Minibinder edits against a Selenomonas winged helix-turn-helix transcriptional regulator

The target was a winged helix-turn-helix transcriptional regulator from Selenomonas, or possibly one domain of it: MQGQQHDFVKIAKALSDDNRLRILTSLREGEKCACELLTDLRISQPTLSHHMKILCDAGLVTCRRDRRWAYYSTDAREIDAVAEEFQARFRPVAQAACARCDGRV

The starting binder was: SNPYFAAIIRNIRKFIVLYRKVKKAGGATKEQKEELDQILDEILDLIMKLAAEKSEDNKELLKVSAKLFDELDDFFEEVQ

Here is the predicted structure of the unmutated complex.
């Protein structure tokens, strides 16, 4: 166990908001400061702060500070890890075989 | 004409006036360092308010404001 364990419920809750999905989509373009995200989303600073805390706590967004500016980014490896976990938890691994229909017809 | 941008410019002037006094005196007192710090915090808050407005014209104002803010923050770091 080298890294932080994913809290998948926390990740699912973080993804359950239109603004948070828009933030994640916007960050596909690269690292952005709070100022750029405010412009992109047309939301208030307290509202952005709320969303970023949720996304950061879920491990979906990384915050970097450079003196007085906050910068936000996503990491393809973290996104890939979440996608892999989603599949591992929910992707069917066996086809159903009805015991009564087991090859007899 | 944007009131947040006008306030940004006023606070930049306030910073520059104080910075010139500090530079002429060869250093800043603790109170002057705190005042310079407060002015930067006010400018940053105003920039965030300008960014949150819905206006296409604000893109250029934001670029100018952010560049000037970074220059003032560099001056602040010099006097620490």
């Amino acid at each position: 166990m080298q890294g932080q364990q994913h809290d998948f419920v926390k990740i699912a809750k973080a993804l359950s908001d239109d603004n948070r999905l828009r933030i994640l989509t916007s960050l596909r373009e690269g690292e952005k400061c709070a100022c750029e995200l405010l412009t992109d989303l047309r939301i208030s600073q307290p509202t952005l702060s709320h969303h970023m805390k949720i996304l950061c706590d879920a491990g979906l967004v990384t915050c970097r500070r450079d003196r007085r500016w906050a910068y936000y980014s996503t990491d393809a490896r973290e996104i890939d890890a979440v996608a892999e976990e989603f599949q591992a938890r929910f992707r069917p691994v066996a086809q159903a075989a009805c015991a009564r229909c087991d090859g007899r017809v | 004409s944007n009131p947040y941008f006008a306030a940004i410019i006023r606070n930049i002037r306030k910073f520059i006036v104080l910075y010139r006094k500090v530079k002429k005196a060869g250093g800043a007192t603790k109170e002057q360092k705190e005042e310079l710090d407060q002015i930067l915090d006010e400018i940053l808050d105003l920039i965030m308010k300008l960014a949150a407005e819905k206006s296409e014209d604000n893109k250029e104002l934001l670029k100018v404001s952010a560049k000037l803010f970074d220059e003032l923050d560099d001056f602040f770091e010099e006097v620490q």

All structures and outcomes here were computed from models of the interface, and none was measured.

Round 1 made the binder edits L40F/E77D, and the variant scored far below the starting design, which served as the template (the best design so far). Binder L40 had rested against target R68, while E77 had only grazed target R67. The variant could not be placed reliably on the target, so its contacts offered no explanation.

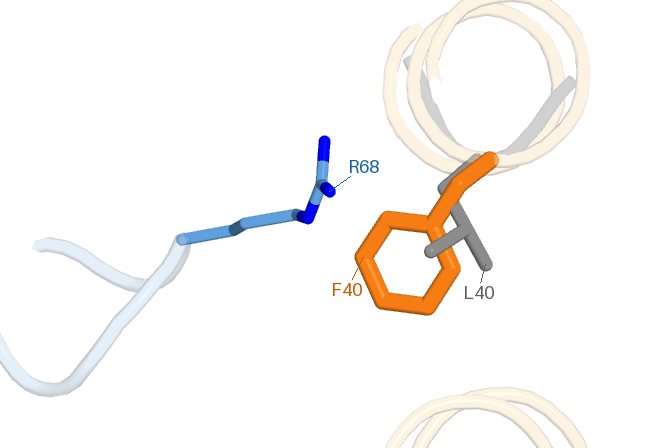
L40F beside target R68, with the variant laid onto the template's pose, the old side chain gray, the new one orange and target residues blue. Only one of the repeated predictions is pictured each time, with dashes for its possible hydrogen bonds; the description keeps to bonds found in a majority of the models.

Round 2 tried L40F/K54R, and predicted affinity was much lower. Binder K54, in a loop, had lain against target R42. Again no dependable pose emerged. The shared L40F edit suggested that a rigid ring fitted poorly beside target R68, but it was never tested alone.

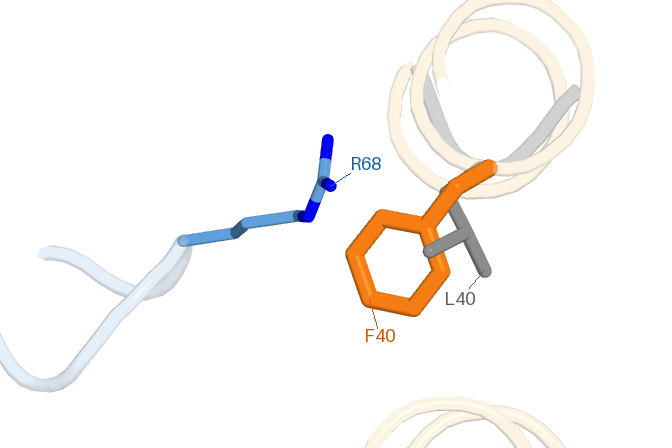
L40F and target R68, with the variant overlaid on the template's pose.

In round 3, M48F came out behind in the prediction. Binder M48, on helix 2, had reached target A34, C35, L38, Q45 and W69. Phenylalanine no longer touched C35 or W69, and binder A51 also lost C35. The ring apparently covered this largely nonpolar patch less well than the flexible methionine.

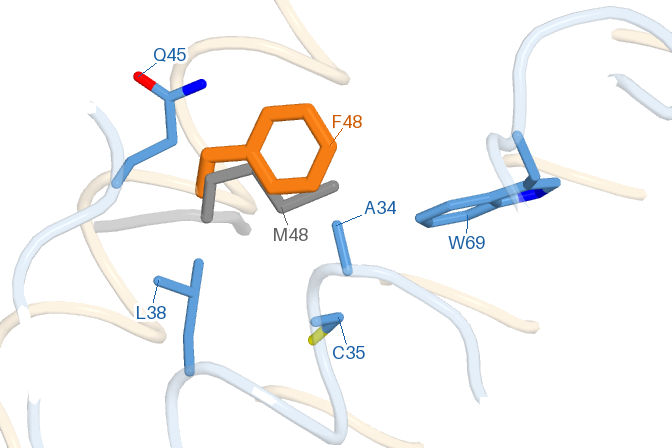
M48F among target A34, C35, L38, Q45 and W69.

Round 4 introduced D73E, which outperformed the template in silico. On binder helix 3, D73 had formed salt bridges with target R67 and R68. Glutamate kept the bridge to R68, lay against both arginines and hydrogen-bonded to the R68 backbone, while binder D70 and E77 gained bridges to R67. The extra methylene probably gave the acid enough reach to fit more closely. This variant became the template.

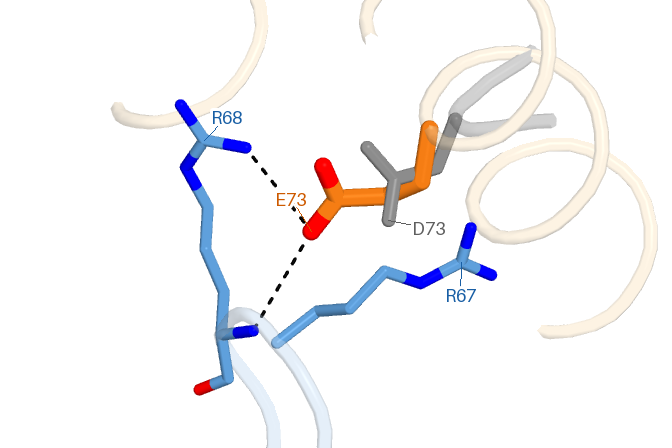
D73E with target R67 and R68.

With D41K in round 5, the design was expected to be a weaker binder. D41, on binder helix 2, had formed a salt bridge with target R68, whereas lysine made no lasting contact. Replacing an acid with a positive charge near an arginine likely explained the drop.

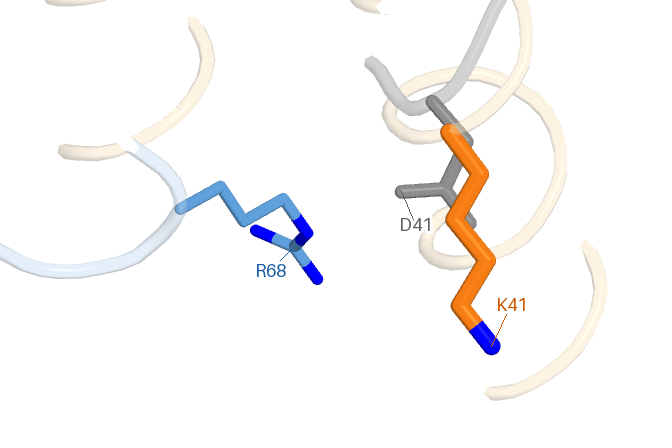
D41K near target R68.

The round 6 variant, A66I/E73L, scored below the template. Binder I66 touched target W69, as alanine had. L73 still lay against target R67 and R68 but could form neither the salt bridge nor the backbone hydrogen bond, and binder D70 lost its bridge to R67. These polar losses were a plausible cause, though A66I may have contributed.

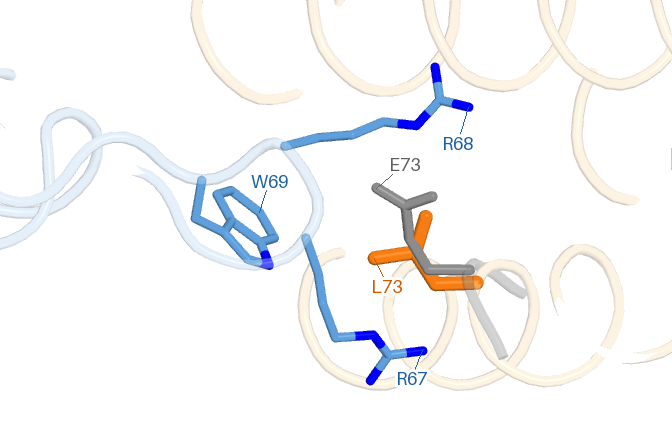
E73L with target R67, R68 and W69.

Round 7 combined D37Q/D70E and came out far behind in the prediction. Binder D37 had paired with target R68, and D70 had held target R67 through a salt bridge and a backbone hydrogen bond while also hydrogen-bonding to target W69. The variant had no trustworthy pose, leaving it unclear whether removing one charge or lengthening the other acid mattered more.

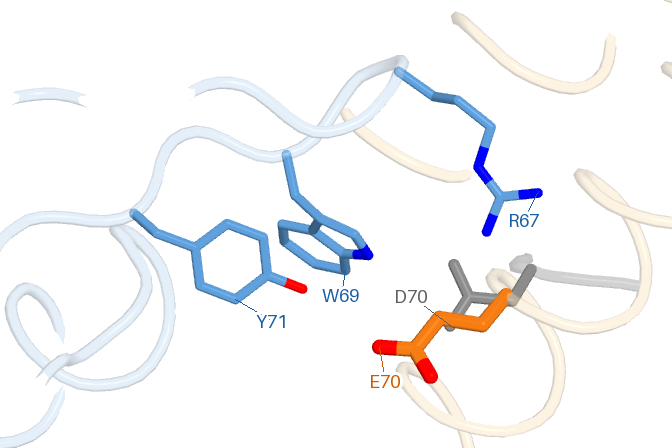
D70E with target R67, W69 and Y71.

E73Y, in round 8, underperformed by a wide margin in silico. Tyrosine lay against target R67 and R68 without the glutamate's polar bonds, and binder D70 and E77 both lost their bridges to R67. A new backbone hydrogen bond between binder D37 and target R68 evidently did not compensate. As with leucine, packing seemed a poor substitute for charge.

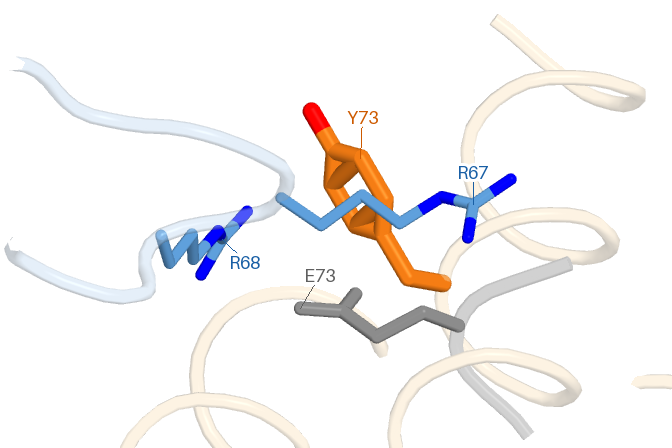
E73Y beside target R67 and R68.

For L62Y/E77Y in round 9, predicted affinity was far lower. On binder helix 3, L62 had only brushed target T39, and the tyrosine settled against target C35. Y77 still touched target R67, but its salt bridge was gone, as was that of binder D70. Binder I47 and A51 also lost contact with target W69 and L38, respectively. Either added bulk or lost charge could have been responsible.

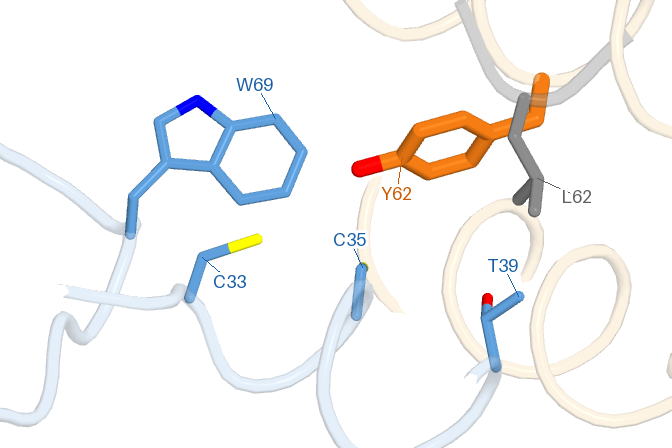
L62Y with target C33, C35, T39 and W69.

Round 10 tested D37F, which scored far below the template. On binder helix 2, the salt bridge to target R68 gave way to simple packing against that arginine. No other contact change stood out, which pointed to the missing charge.

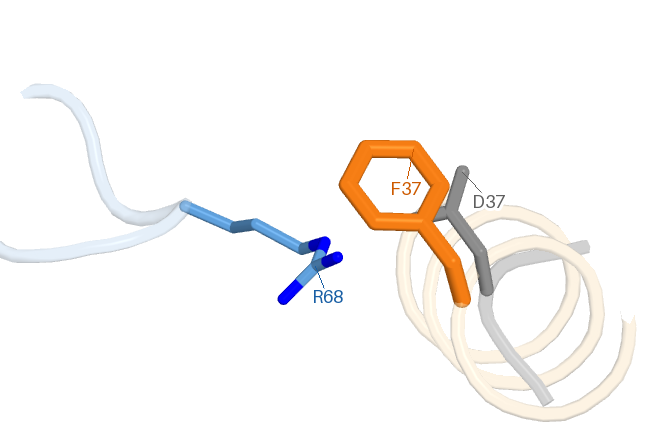
D37F next to target R68.

In round 11, I16L/M48Y came out ahead in the prediction. Residue 16, on binder helix 1, made no sustained target contact before or after. Y48 gave up target W69 but kept A34, C35, L38 and Q45, while binder E77 stopped packing against target R67. Unlike phenylalanine, tyrosine retained C35, and its hydroxyl may have suited the patch's polar edge. Still, the contacts did not explain the gain, and neither edit was tested alone. Both were carried into the new template.

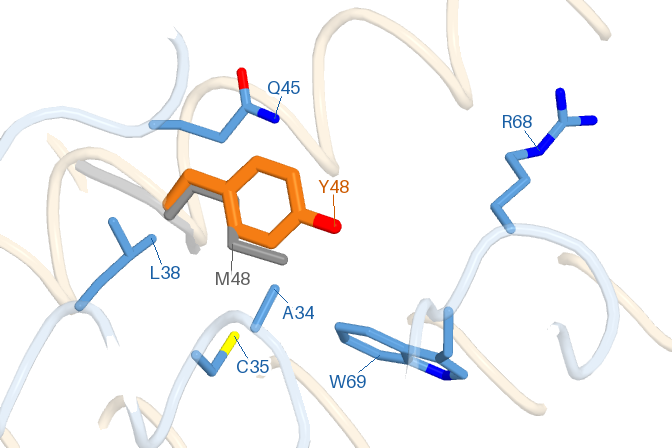
M48Y among target A34, C35, L38, Q45, R68 and W69.

After Y48N/L62F in round 12, the design was expected to be a much weaker binder. The small, polar N48 touched only target L38, and binder A51 lost its contact with that residue. Binder F62 reached target C35, as tyrosine had. Uncovering the patch was a likely cost, although the ring at 62 could also have hurt.

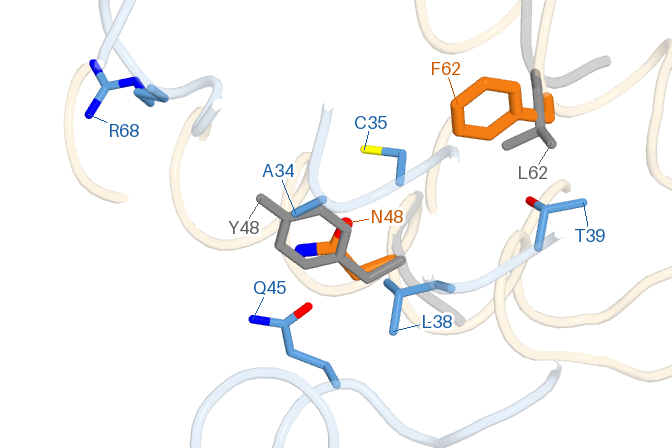
Y48N/L62F with target A34, C35, L38, T39, Q45 and R68.

Round 13 made A52V, and predicted affinity was lower. A52, on binder helix 2, had made only glancing contact with target L38, R42 and I43. Valine pressed against target L38, I43 and S44, but neighboring binder A51 lost L38. The branched side chain may have nudged the helix away, and it is also less suited to helices than alanine.

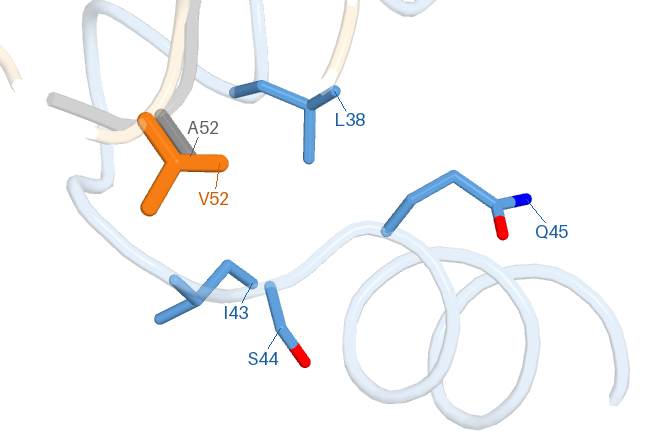
A52V with target L38, I43, S44 and Q45.

F69R, in round 14, fell far behind in the prediction. On binder helix 3, F69 had rested on target R68 and W69. Arginine hydrogen-bonded to the backbone of target R67 but left W69 and put a positive charge close to R68. Binder D70 lost its bridge to R67, and E73 lost its packing and backbone hydrogen bond with R68. Repulsion and lost aromatic packing probably both contributed.

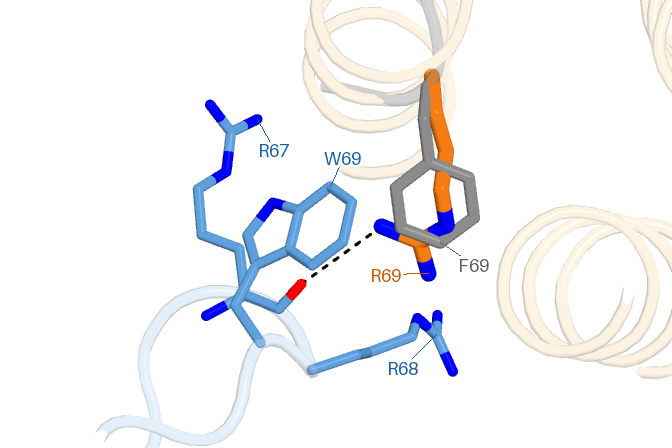
F69R with target R67, R68 and W69.

Round 15 tried D37L, which greatly underperformed the template in silico. Leucine scarcely reached target R68. Binder E73 switched its salt bridge from R68 to target R67, and binder D70 lost its backbone hydrogen bond with R67. Together with D37F, this suggested that R68 needed an acidic partner here.

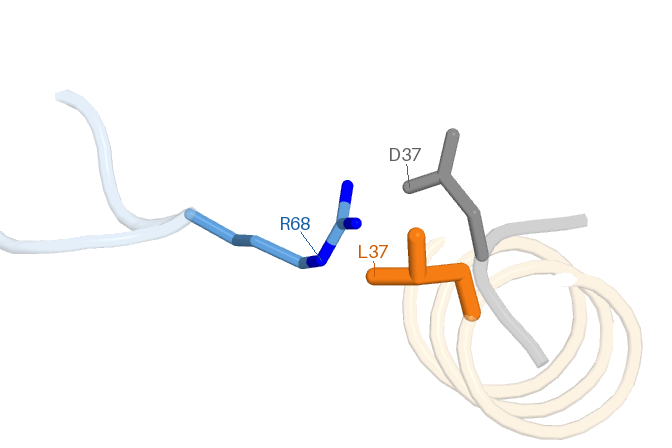
D37L near target R68.

With E73F in round 16, the variant scored far below the template. The ring lay against target R67 and R68 without the glutamate's salt bridge or hydrogen bond, and binder D70 and E77 again lost their bridges to R67. The resemblance to E73Y implied that the glutamate helped organize the surrounding charge pairs.

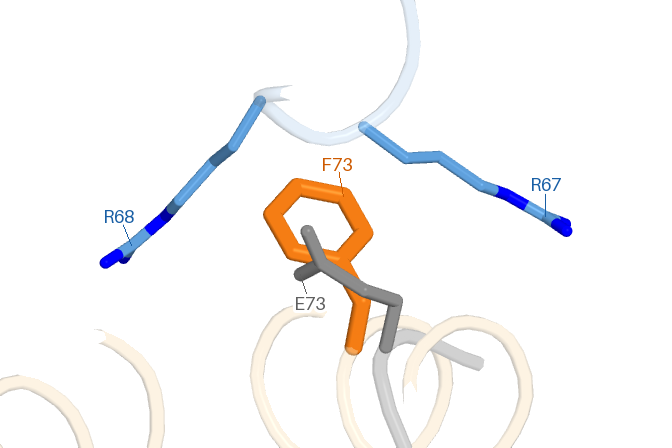
E73F beside target R67 and R68.

Round 17 combined Y48W/F69W, and predicted affinity was much lower. Binder Y48 had covered the patch around target L38, and binder F69 had lain on target R68 and W69. The tryptophans may have been too large, but without a credible pose this remained a guess.

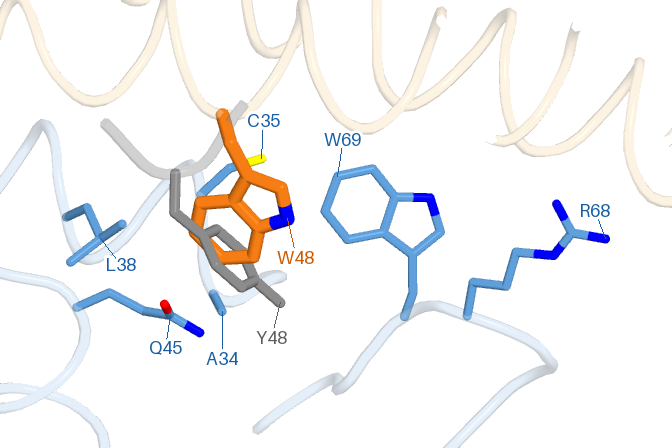
Y48W with target A34, C35, L38, Q45, R68 and W69.

The best design overall was the round 11 template, carrying I16L/M48Y/D73E. It had a confidently modelled interface and was expected to be a far stronger binder than the starting design.

Its sequence was: SNPYFAAIIRNIRKFLVLYRKVKKAGGATKEQKEELDQILDEILDLIYKLAAEKSEDNKELLKVSAKLFDELEDFFEEVQ

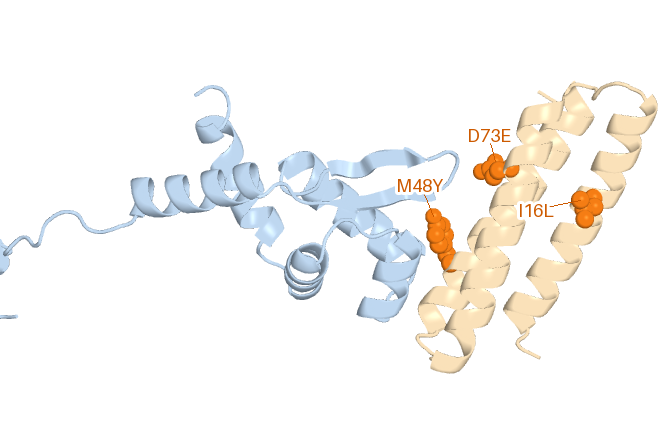
The final complex, with the target pale blue, the binder pale orange and the side chains that differ from the start as orange spheres.

The predictions favored a binder that surrounded target R67 and R68 with acids. Binder D37, D41 and E73 paired with R68, and D70, D74 and E77 with R67. Single edits supported acids at 37, 41 and 73, with glutamate preferred to aspartate at 73. Nonpolar packing complemented these charges: binder L40, L44 and F69 lay against target R68, and L44, I47, A66 and F69 against target W69. The patch around target C35 and L38 was best served by binder Y48, tested alongside I16L, with small alanines at 51 and 52.

The predictions argued against positive charges at binder 41 or 69, nonpolar or aromatic replacements at 37 or 73, phenylalanine at 48 and valine at 52. Phenylalanine at 40, rings at 62, asparagine at 48 and tryptophan at 48 or 69 also warranted caution, though each was tried only alongside another edit.